Researcher: The target is a TIGR04076 family protein, possibly just one domain of it: MAKCKITVLKTMLNQDLAKEYCQGVVGPCHVFHEGQEFVVGLEKPQEFCDWAWHDLLPYVTAFLAGGNFSGDIFDGWMKDDHKMIACCTDGIRPVVFEIERLV

The starting binder is a nanobody, numbered sequentially along its chain: QVQLQESGGGLVQAGGSLRLSCAASGRTFDIFVMGWYRQAPGKERELVATILDSGRTYYADSVRGRFTIARDNAKNTVYLQMNSLNPEDTAVYYCNADTQSPSRPPGREYWGQGTQVTVSS

Structure prediction before any mutation:
Amino acid sequence: MAKCKITVLKTMLNQDLAKEYCQGVVGPCHVFHEGQEFVVGLEKPQEFCDWAWHDLLPYVTAFLAGGNFSGDIFDGWMKDDHKMIACCTDGIRPVVFEIERLV
Amino acid sequence: QVQLQESGGGLVQAGGSLRLSCAASGRTFDIFVMGWYRQAPGKERELVATILDSGRTYYADSVRGRFTIARDNAKNTVYLQMNSLNPEDTAVYYCNADTQSPSRPPGREYWGQGTQVTVSS
């Protein structure tokens, strides 16, 4: 069965936006931690953020279907066409992931 | 709205053990994630361990195998069992809680005031 590896590269905080728009004190994401890895198929791991999973699923699905990120609209984009960099849609404390096709 | 109180810090000889506790009070029913962070003099605060309300844990590499985080949801209390302590573990240890969860990515974090752990050689 095809698999991907998702690696948490960065947990970030837009401090200026948090100060301007959030009511409380917020820090970087506490669901994910930098360096954390997940080996996945089409099912979301239990502890994986629902929103981040949705945000990454186009790339995960493409890899699991045997695709890669070369040619056409991706020509010249990634150095390794078995990898993609994406983030969740949290504008205050975004998390950046590497998604890697394993086979 | 949520208050966190750490206890159990102190002075211990290298190779010894300590158990930290953190009790949450106030509006605690939505706390999904609890954890421990530490800050040594002149260094940035770093993650030690986290635990979900489900019991799932995550540990920093520097403490894996030596420290154990545990949670008593009925008491809204998180514990950190620290074994095989060495002087590099000397720091102020802070309890942390967040209402963020996999199904509720927005959340609010809370911090305790910290408890000092000193490991003498």
């Amino acid at each position: 069965m095809a698999k991907c590896k998702i690696t948490v590269l960065k947990t970030m905080l837009n401090q200026d936006l948090a100060k301007e728009y959030c009511q409380g004190v917020v820090g970087p994401c506490h669901v994910f931690h930098e360096g954390q890895e997940f080996v996945v198929g089409l099912e979301k791991p239990q502890e994986f953020c629902d929103w981040a999973w949705h945000d990454l699923l186009p790339y995960v699905t493409a890899f699991l279907a045997g695709g890669n990120f070369s040619g056409d609209i991706f020509d010249g984009w990634m150095k390794d066409d078995h990898k993609m960099i994406a983030c969740c849609t949290d504008g205050i404390r975004p998390v950046v992931f590497e998604i890697e096709r394993l086979v | 709205q949520v208050q966190l109180q750490e206890s159990g810090g102190g002075l211990v000889q290298a190779g010894g053990s300590l158990r930290l506790s953190c009790a949450a009070s106030g509006r605690t029913f939505d706390i999904f994630v609890m954890g421990w962070y530490r800050q040594a003099p002149g260094k940035e605060r770093e993650l030690v361990a986290t635990i979900l309300d489900s019991g799932r844990t995550y540990y920093a590499d520097s403490v894996r195998g030596r420290f154990t985080i545990a949670r008593d949801n009925a008491k809204n209390t998180v514990y950190l069992q620290m074994n095989s302590l060495n002087p590099e573990d000397t720091a102020v240890y802070y309890c942390n809680a967040d209402t963020q969860s996999p199904s509720r990515p927005p959340g609010r974090e809370y911090w305790g005031q910290g408890t000092q752990v000193t490991v003498s050689s």

How does it sit?

Modeller: All structures and binding effects here are computed, not measured. CDR3 supplies most contacts. Its Asn96, Asp98, Gln100 and Glu109 hydrogen-bond to the target's His30, Asp98 forms a salt bridge with target Arg93, and prolines 105 and 106 rest against target Trp51. In CDR2, Thr50 and Tyr58 meet the target's His33, while Arg56 pairs with its Glu47.

Researcher: Is Leu52Thr + Tyr58His likely to make the binder stickier?

Modeller: Yes, likely stickier. Leu52 only grazed target Glu47, whereas threonine's hydroxyl hydrogen-bonds to it. The smaller His58 keeps tyrosine's contact with target His33 but drops Gln36. Elsewhere, binder Val33 gains contact with target His30, and Glu109 with target Val25. Credit goes to the pair, and this candidate becomes the current lead.

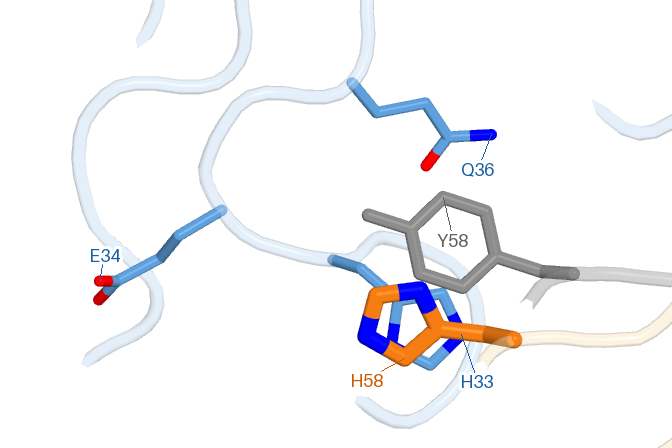
Tyr58His beside target His33, Glu34 and Gln36, with the old side chain gray, the new one orange and target residues blue. Dashes in these pictures mark polar contacts in a single prediction; only those that persist from model to model count as bonds in the text.

Researcher: How does Arg56Asn change affinity?

Modeller: It probably lowers it sharply. Arg56 lies against target Glu47 and forms a salt bridge, while the short, neutral asparagine hardly reaches it. Some binder contacts with target His30 and Arg93 also disappear. Arginine's length and charge both plausibly matter.

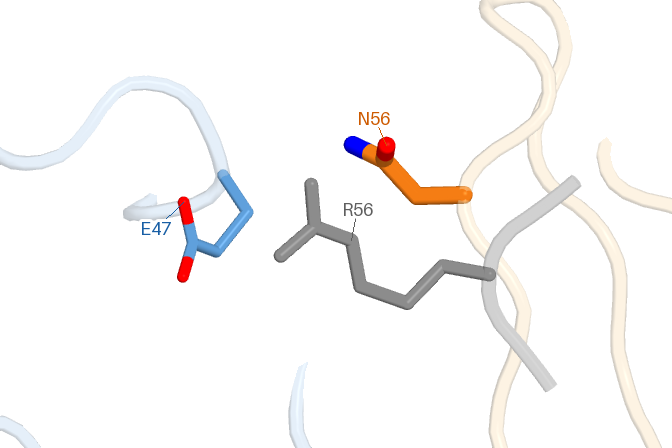
Arg56Asn with target Glu47.

Researcher: Does Thr52Ala + Asn96Ser reduce affinity?

Modeller: Yes, predicted affinity decreases. Thr52 hydrogen-bonded to target Glu47 and Asn96 to target His30, and neither replacement holds a lasting contact. Alanine lacks the hydroxyl and serine may be too short, though their costs cannot be separated.

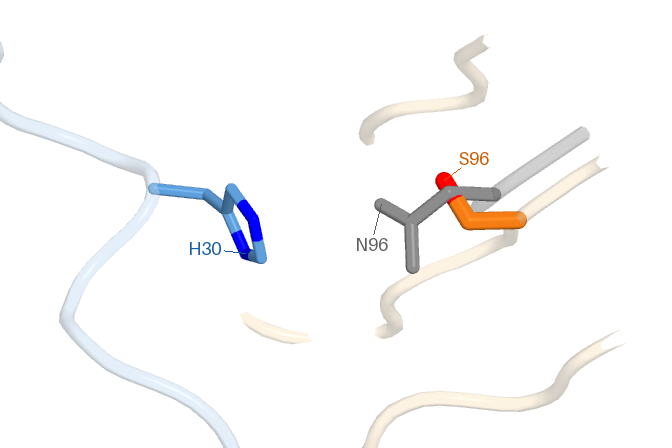
Asn96Ser with target His30.

Researcher: I'm thinking about His58Tyr. Worth it?

Modeller: Probably not; binding is predicted to fall steeply. His58 rests against target His33, and restoring tyrosine leaves no reliable binding arrangement. That supports histidine when Thr52 is present, although the contacts don't explain why tyrosine was accommodated at the start.

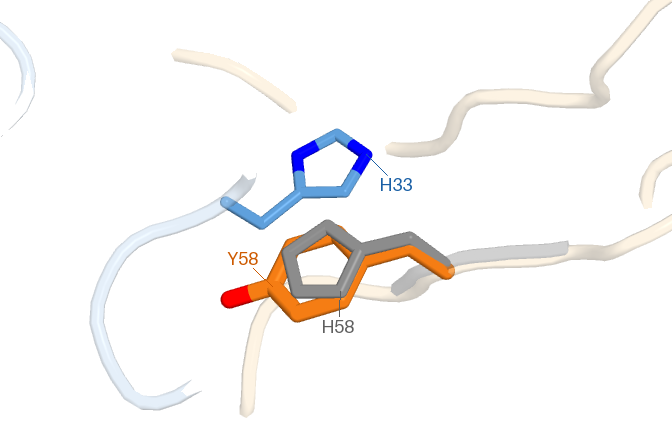
His58Tyr near target His33, with the variant laid onto the earlier design's pose.

Researcher: Is Arg108Gly likely to make it stickier?

Modeller: No, likely far less sticky. Arg108 only brushes the target's Gly24, Val25 and Arg93, yet with glycine the binder has no dependable placement. Such light contacts don't explain that; perhaps glycine makes CDR3 too flexible.

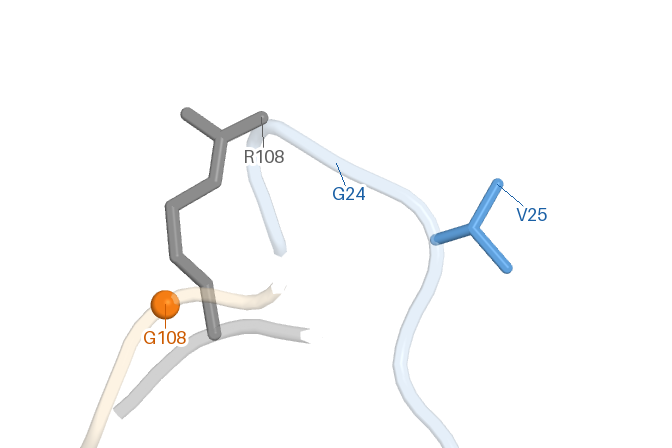
Arg108Gly with target Gly24 and Val25.

Researcher: What does Asp98Leu do to affinity?

Modeller: A large drop is expected. Asp98 nestles against target His30, hydrogen-bonds to it and pairs with target Arg93. Leucine can make neither polar interaction, which may be why no convincing complex emerges.

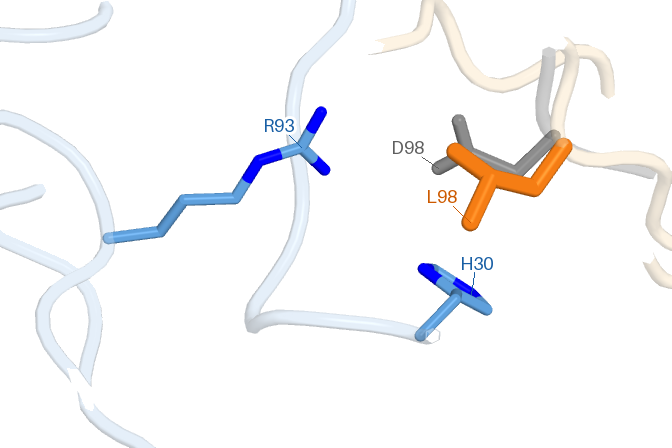
Asp98Leu near target His30 and Arg93, with the variant laid onto the earlier design's pose.

Researcher: Does Pro102Ser weaken binding?

Modeller: Yes, considerably, in the prediction. Pro102 fits against the target's Val31 and Glu47 and makes a backbone hydrogen bond with its Asp50. With serine, the docking becomes uncertain. Proline's ring may both fill this spot and hold the backbone in position.

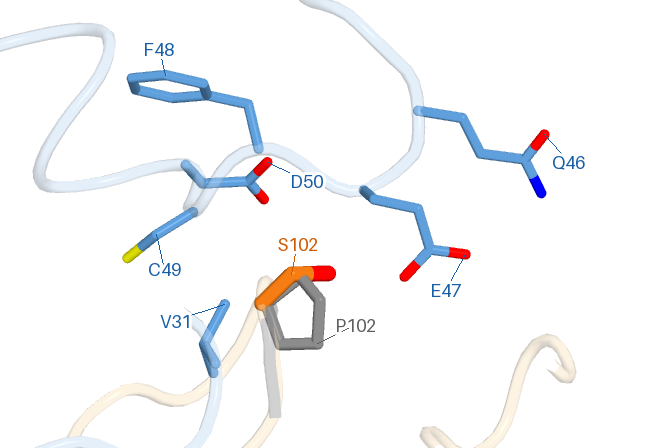
Pro102Ser with target Val31 and the stretch from Gln46 to Asp50.

Researcher: Would Ser101Ile be worth making?

Modeller: Probably not; computed binding falls heavily. Ser101 makes only glancing contact with target Val31, and the isoleucine candidate finds no trustworthy fit. The contacts don't explain it, though a bulky, branched residue might distort the loop.

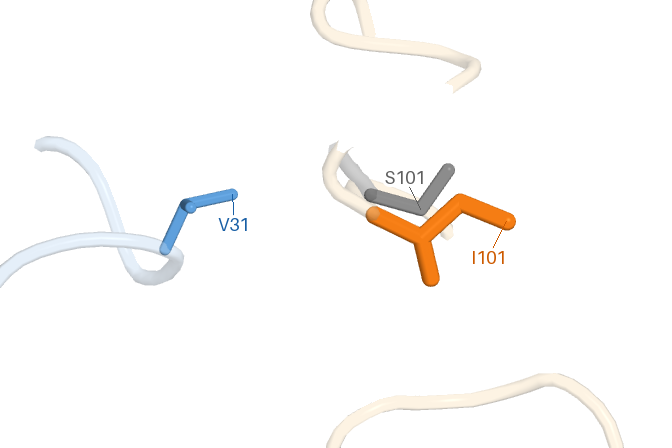
Ser101Ile with target Val31.

Researcher: Would His58Pro + Pro105Arg make it stickier?

Modeller: No, likely much less sticky. Pro58 still touches target His33. Arg105 keeps proline's contact with target Trp51 and loses Cys49, while adding contact with Asp90, a salt bridge to Asp55 and a hydrogen bond to Thr89. However, binder Arg56, Asn96 and Gln100 each lose a contact. New polar bonds don't guarantee a better interface, and either mutation could be responsible.

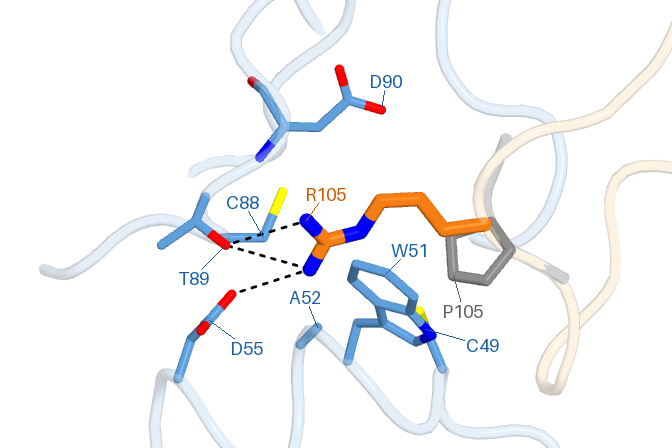
Pro105Arg with target residues including Cys49, Trp51, Asp55, Thr89 and Asp90.

Researcher: How does Thr52Val + Gly107Glu affect affinity?

Modeller: It probably lowers it greatly, and the binder's position becomes unclear. Valine lacks the hydroxyl that Thr52 offers target Glu47. Gly107 bonds to target Arg93 through its backbone, in a shape glutamate might not tolerate despite its complementary charge. Neither effect is isolated.

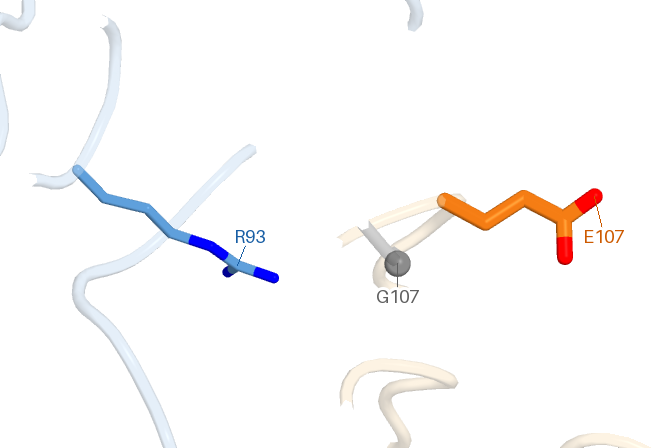
Gly107Glu with target Arg93.

Researcher: Does Asp98Ser + Ser103Val cost affinity?

Modeller: Yes, modelled affinity drops a long way, with no credible bound structure. Serine removes the carboxylate that engaged target His30 and Arg93, while Ser103 only skimmed target Asp50. Losing aspartate is a plausible cause, but valine could contribute.

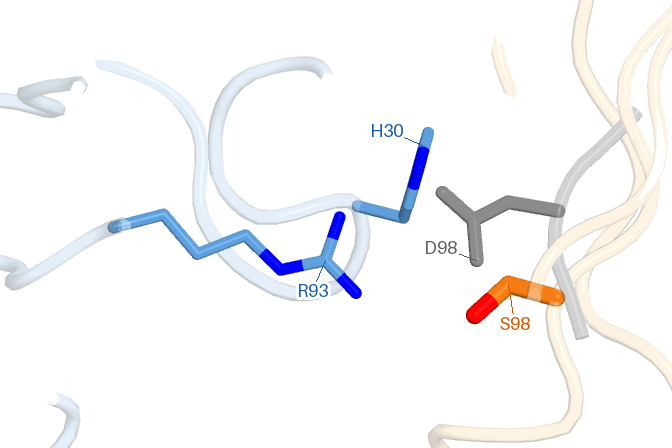
Asp98Ser with target His30 and Arg93.

Researcher: Is Gln100Trp worth a try?

Modeller: Probably not; a major loss of binding is predicted. Gln100 lies among the target's Cys29, Val31 and Arg93 and hydrogen-bonds to the backbone of its His30. Tryptophan yields no well-defined complex, perhaps because its rigid rings cannot fit where the slender amide does.

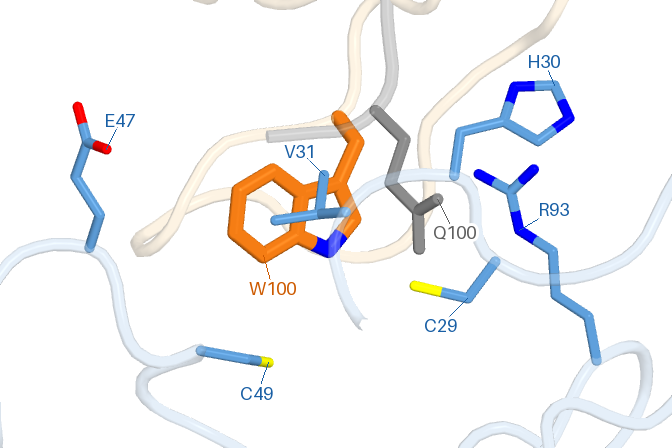
Gln100Trp with target residues including Cys29, His30, Val31 and Arg93.

Researcher: Is Thr50Tyr + Arg108Trp likely to add stickiness?

Modeller: No, the binder is likely far less sticky. Thr50 touches and hydrogen-bonds to target His33, while Arg108 sits lightly by target Gly24, Val25 and Arg93. With both aromatics, the placement is unresolved. Crowding or altered loop shape could be involved, from either mutation.

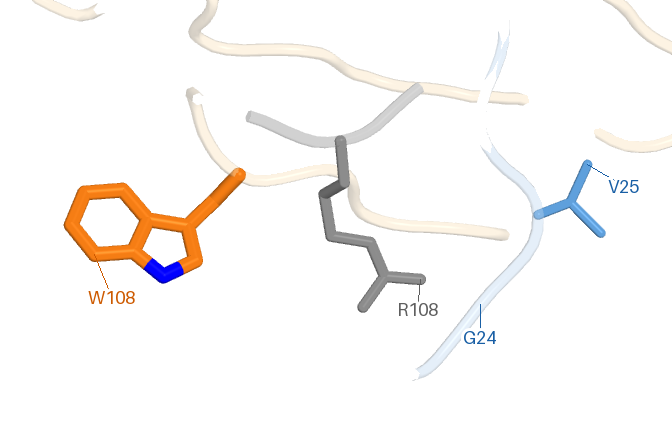
Arg108Trp with target Gly24 and Val25.

Researcher: How does Glu109Trp change affinity?

Modeller: It probably raises it. Like glutamate, tryptophan contacts and hydrogen-bonds to both Val25 and His30 of the target, the Val25 bond being between backbones. It also spreads across the target's Val26, Gly27 and Pro28. Covering this largely nonpolar loop seems to outweigh losing binder Asn96's bond to His30 and Asp98's salt bridge. This candidate becomes the current lead.

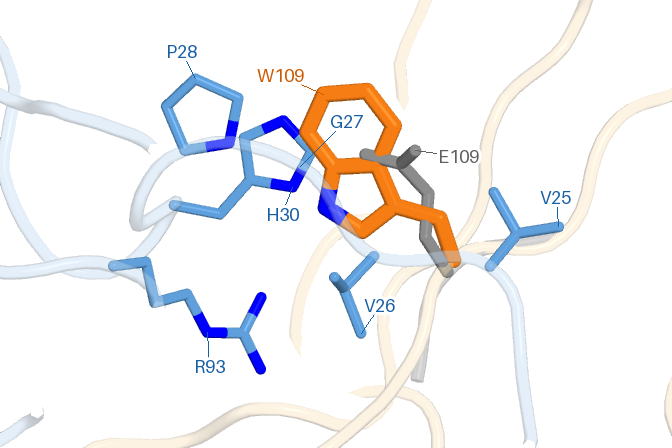
Glu109Trp with target Val25 through Pro28, His30 and Arg93.

Researcher: Does Val33Thr, in CDR1, reduce affinity?

Modeller: Yes, predicted affinity decreases sharply. Both side chains touch target His30. Binder Asp98 and Gln100 gain polar bonds to target Arg93, and Trp111 reaches target Val25, but Trp109 loses its packing against Val25 and Arg108 leaves target Gly24. Swapping a methyl for a hydroxyl may shift how CDR3 sits.

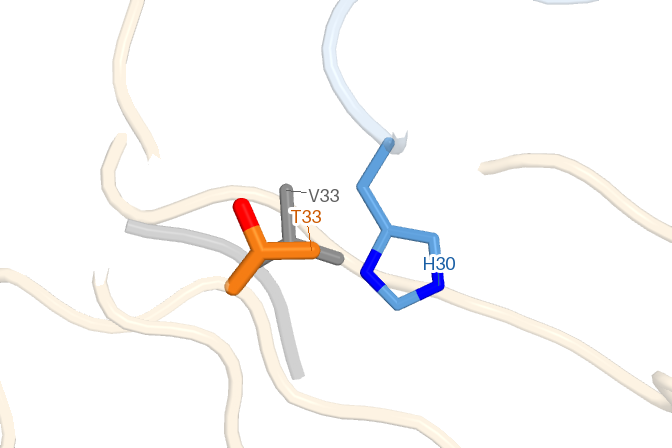
Val33Thr with target His30.

Researcher: I'm considering Thr50Tyr + Pro105Trp. Worth it?

Modeller: Probably not; binding is expected to suffer badly. Thr50 now only grazes target His30 and His33, whereas tyrosine presses against His30. Trp105 keeps target Trp51 and trades Cys49 for contact and a hydrogen bond with Asp90. Binder Arg45 and Arg56 gain contacts, but Ser54, His58 and Pro106 lose theirs with target Glu47, His33 and Trp51, respectively. The added bulk may displace the binder, though neither mutation is isolated.

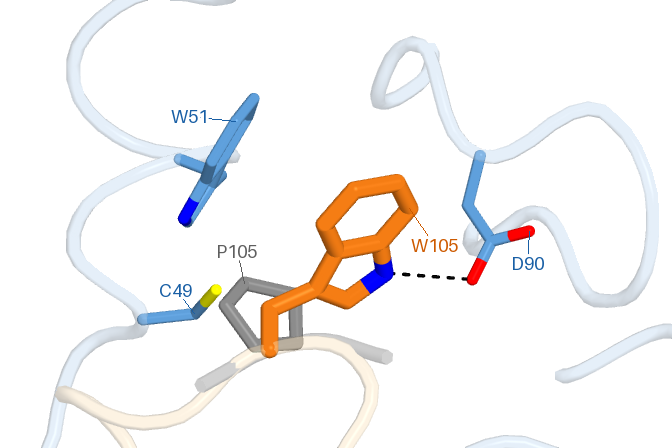
Pro105Trp with target Cys49, Trp51 and Asp90.

Researcher: Is Ser54Asn likely to make it stickier?

Modeller: No, likely about unchanged. Ser54 hydrogen-bonds to target Glu47, and asparagine makes no persistent contact. That bond appears dispensable, perhaps because binder Arg56 also meets Glu47. The current lead keeps serine.

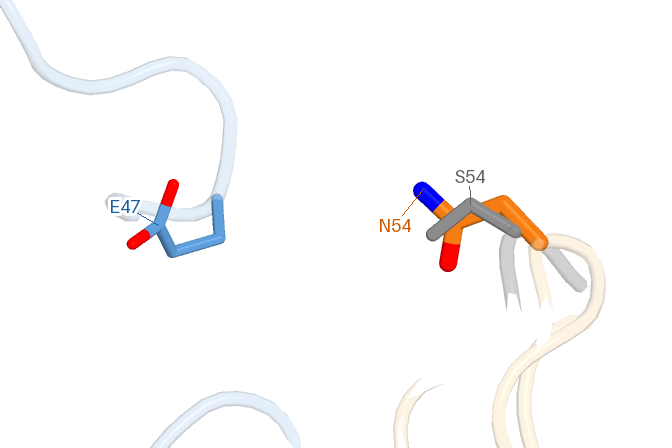
Ser54Asn with target Glu47.

Researcher: What is the effect of Asp98Gln on affinity?

Modeller: It probably lowers it severely. In the current lead, Asp98 touches and hydrogen-bonds to target His30 without the salt bridge. Glutamine can hydrogen-bond too, yet gives no reliable docking. Together with the leucine and serine candidates, this suggests a need for a short, negatively charged side chain.

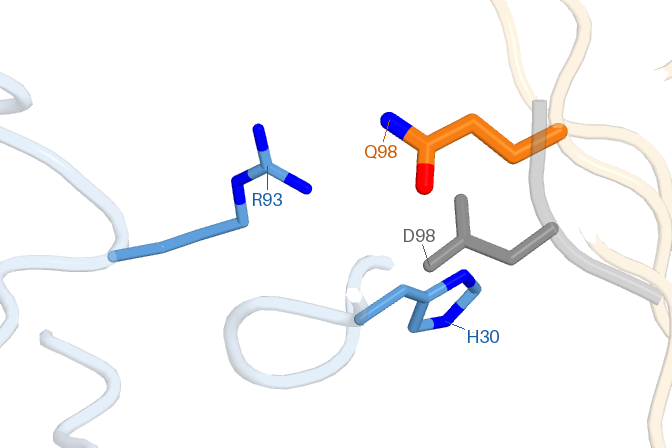
Asp98Gln with target His30 and Arg93.

Researcher: Which design comes out best?

Modeller: The one carrying Leu52Thr + Tyr58His + Glu109Trp: QVQLQESGGGLVQAGGSLRLSCAASGRTFDIFVMGWYRQAPGKERELVATITDSGRTHYADSVRGRFTIARDNAKNTVYLQMNSLNPEDTAVYYCNADTQSPSRPPGRWYWGQGTQVTVSS

It is predicted to bind far better than the start, with moderate confidence in its interface.

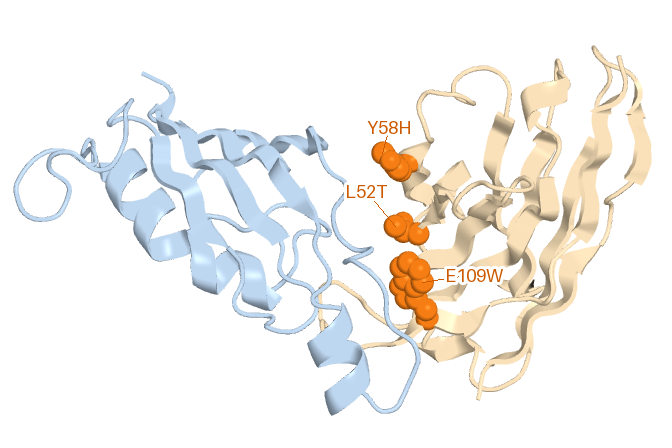
The final complex, with the target pale blue, the binder pale orange and side chains that differ from the start as orange spheres.

Researcher: So what does this target want from a binder?

Modeller: The predictions favor surrounding the target's His30 with nonpolar Val33, a short carboxylate at 98, a slender amide at 100 and a hydrogen bond from framework Tyr37. They also favor a broad aromatic at 109, covering the target's Val25 to Pro28 while still bonding to His30.

In CDR2, they favor long, positive Arg56 by target Glu47, and Thr52 together with His58, which meets target His33. Position 54 looks more forgiving. In CDR3, they favor keeping Pro102 by target Val31 and Asp50, prolines 105 and 106 against target Trp51, and Gly107 by target Arg93.

They argue against replacing Asp98, adding bulk at 100 or 101, or putting flexible residues at 102 or 108. Large side chains at 50 and 105 also look risky, though that evidence comes only from paired mutations.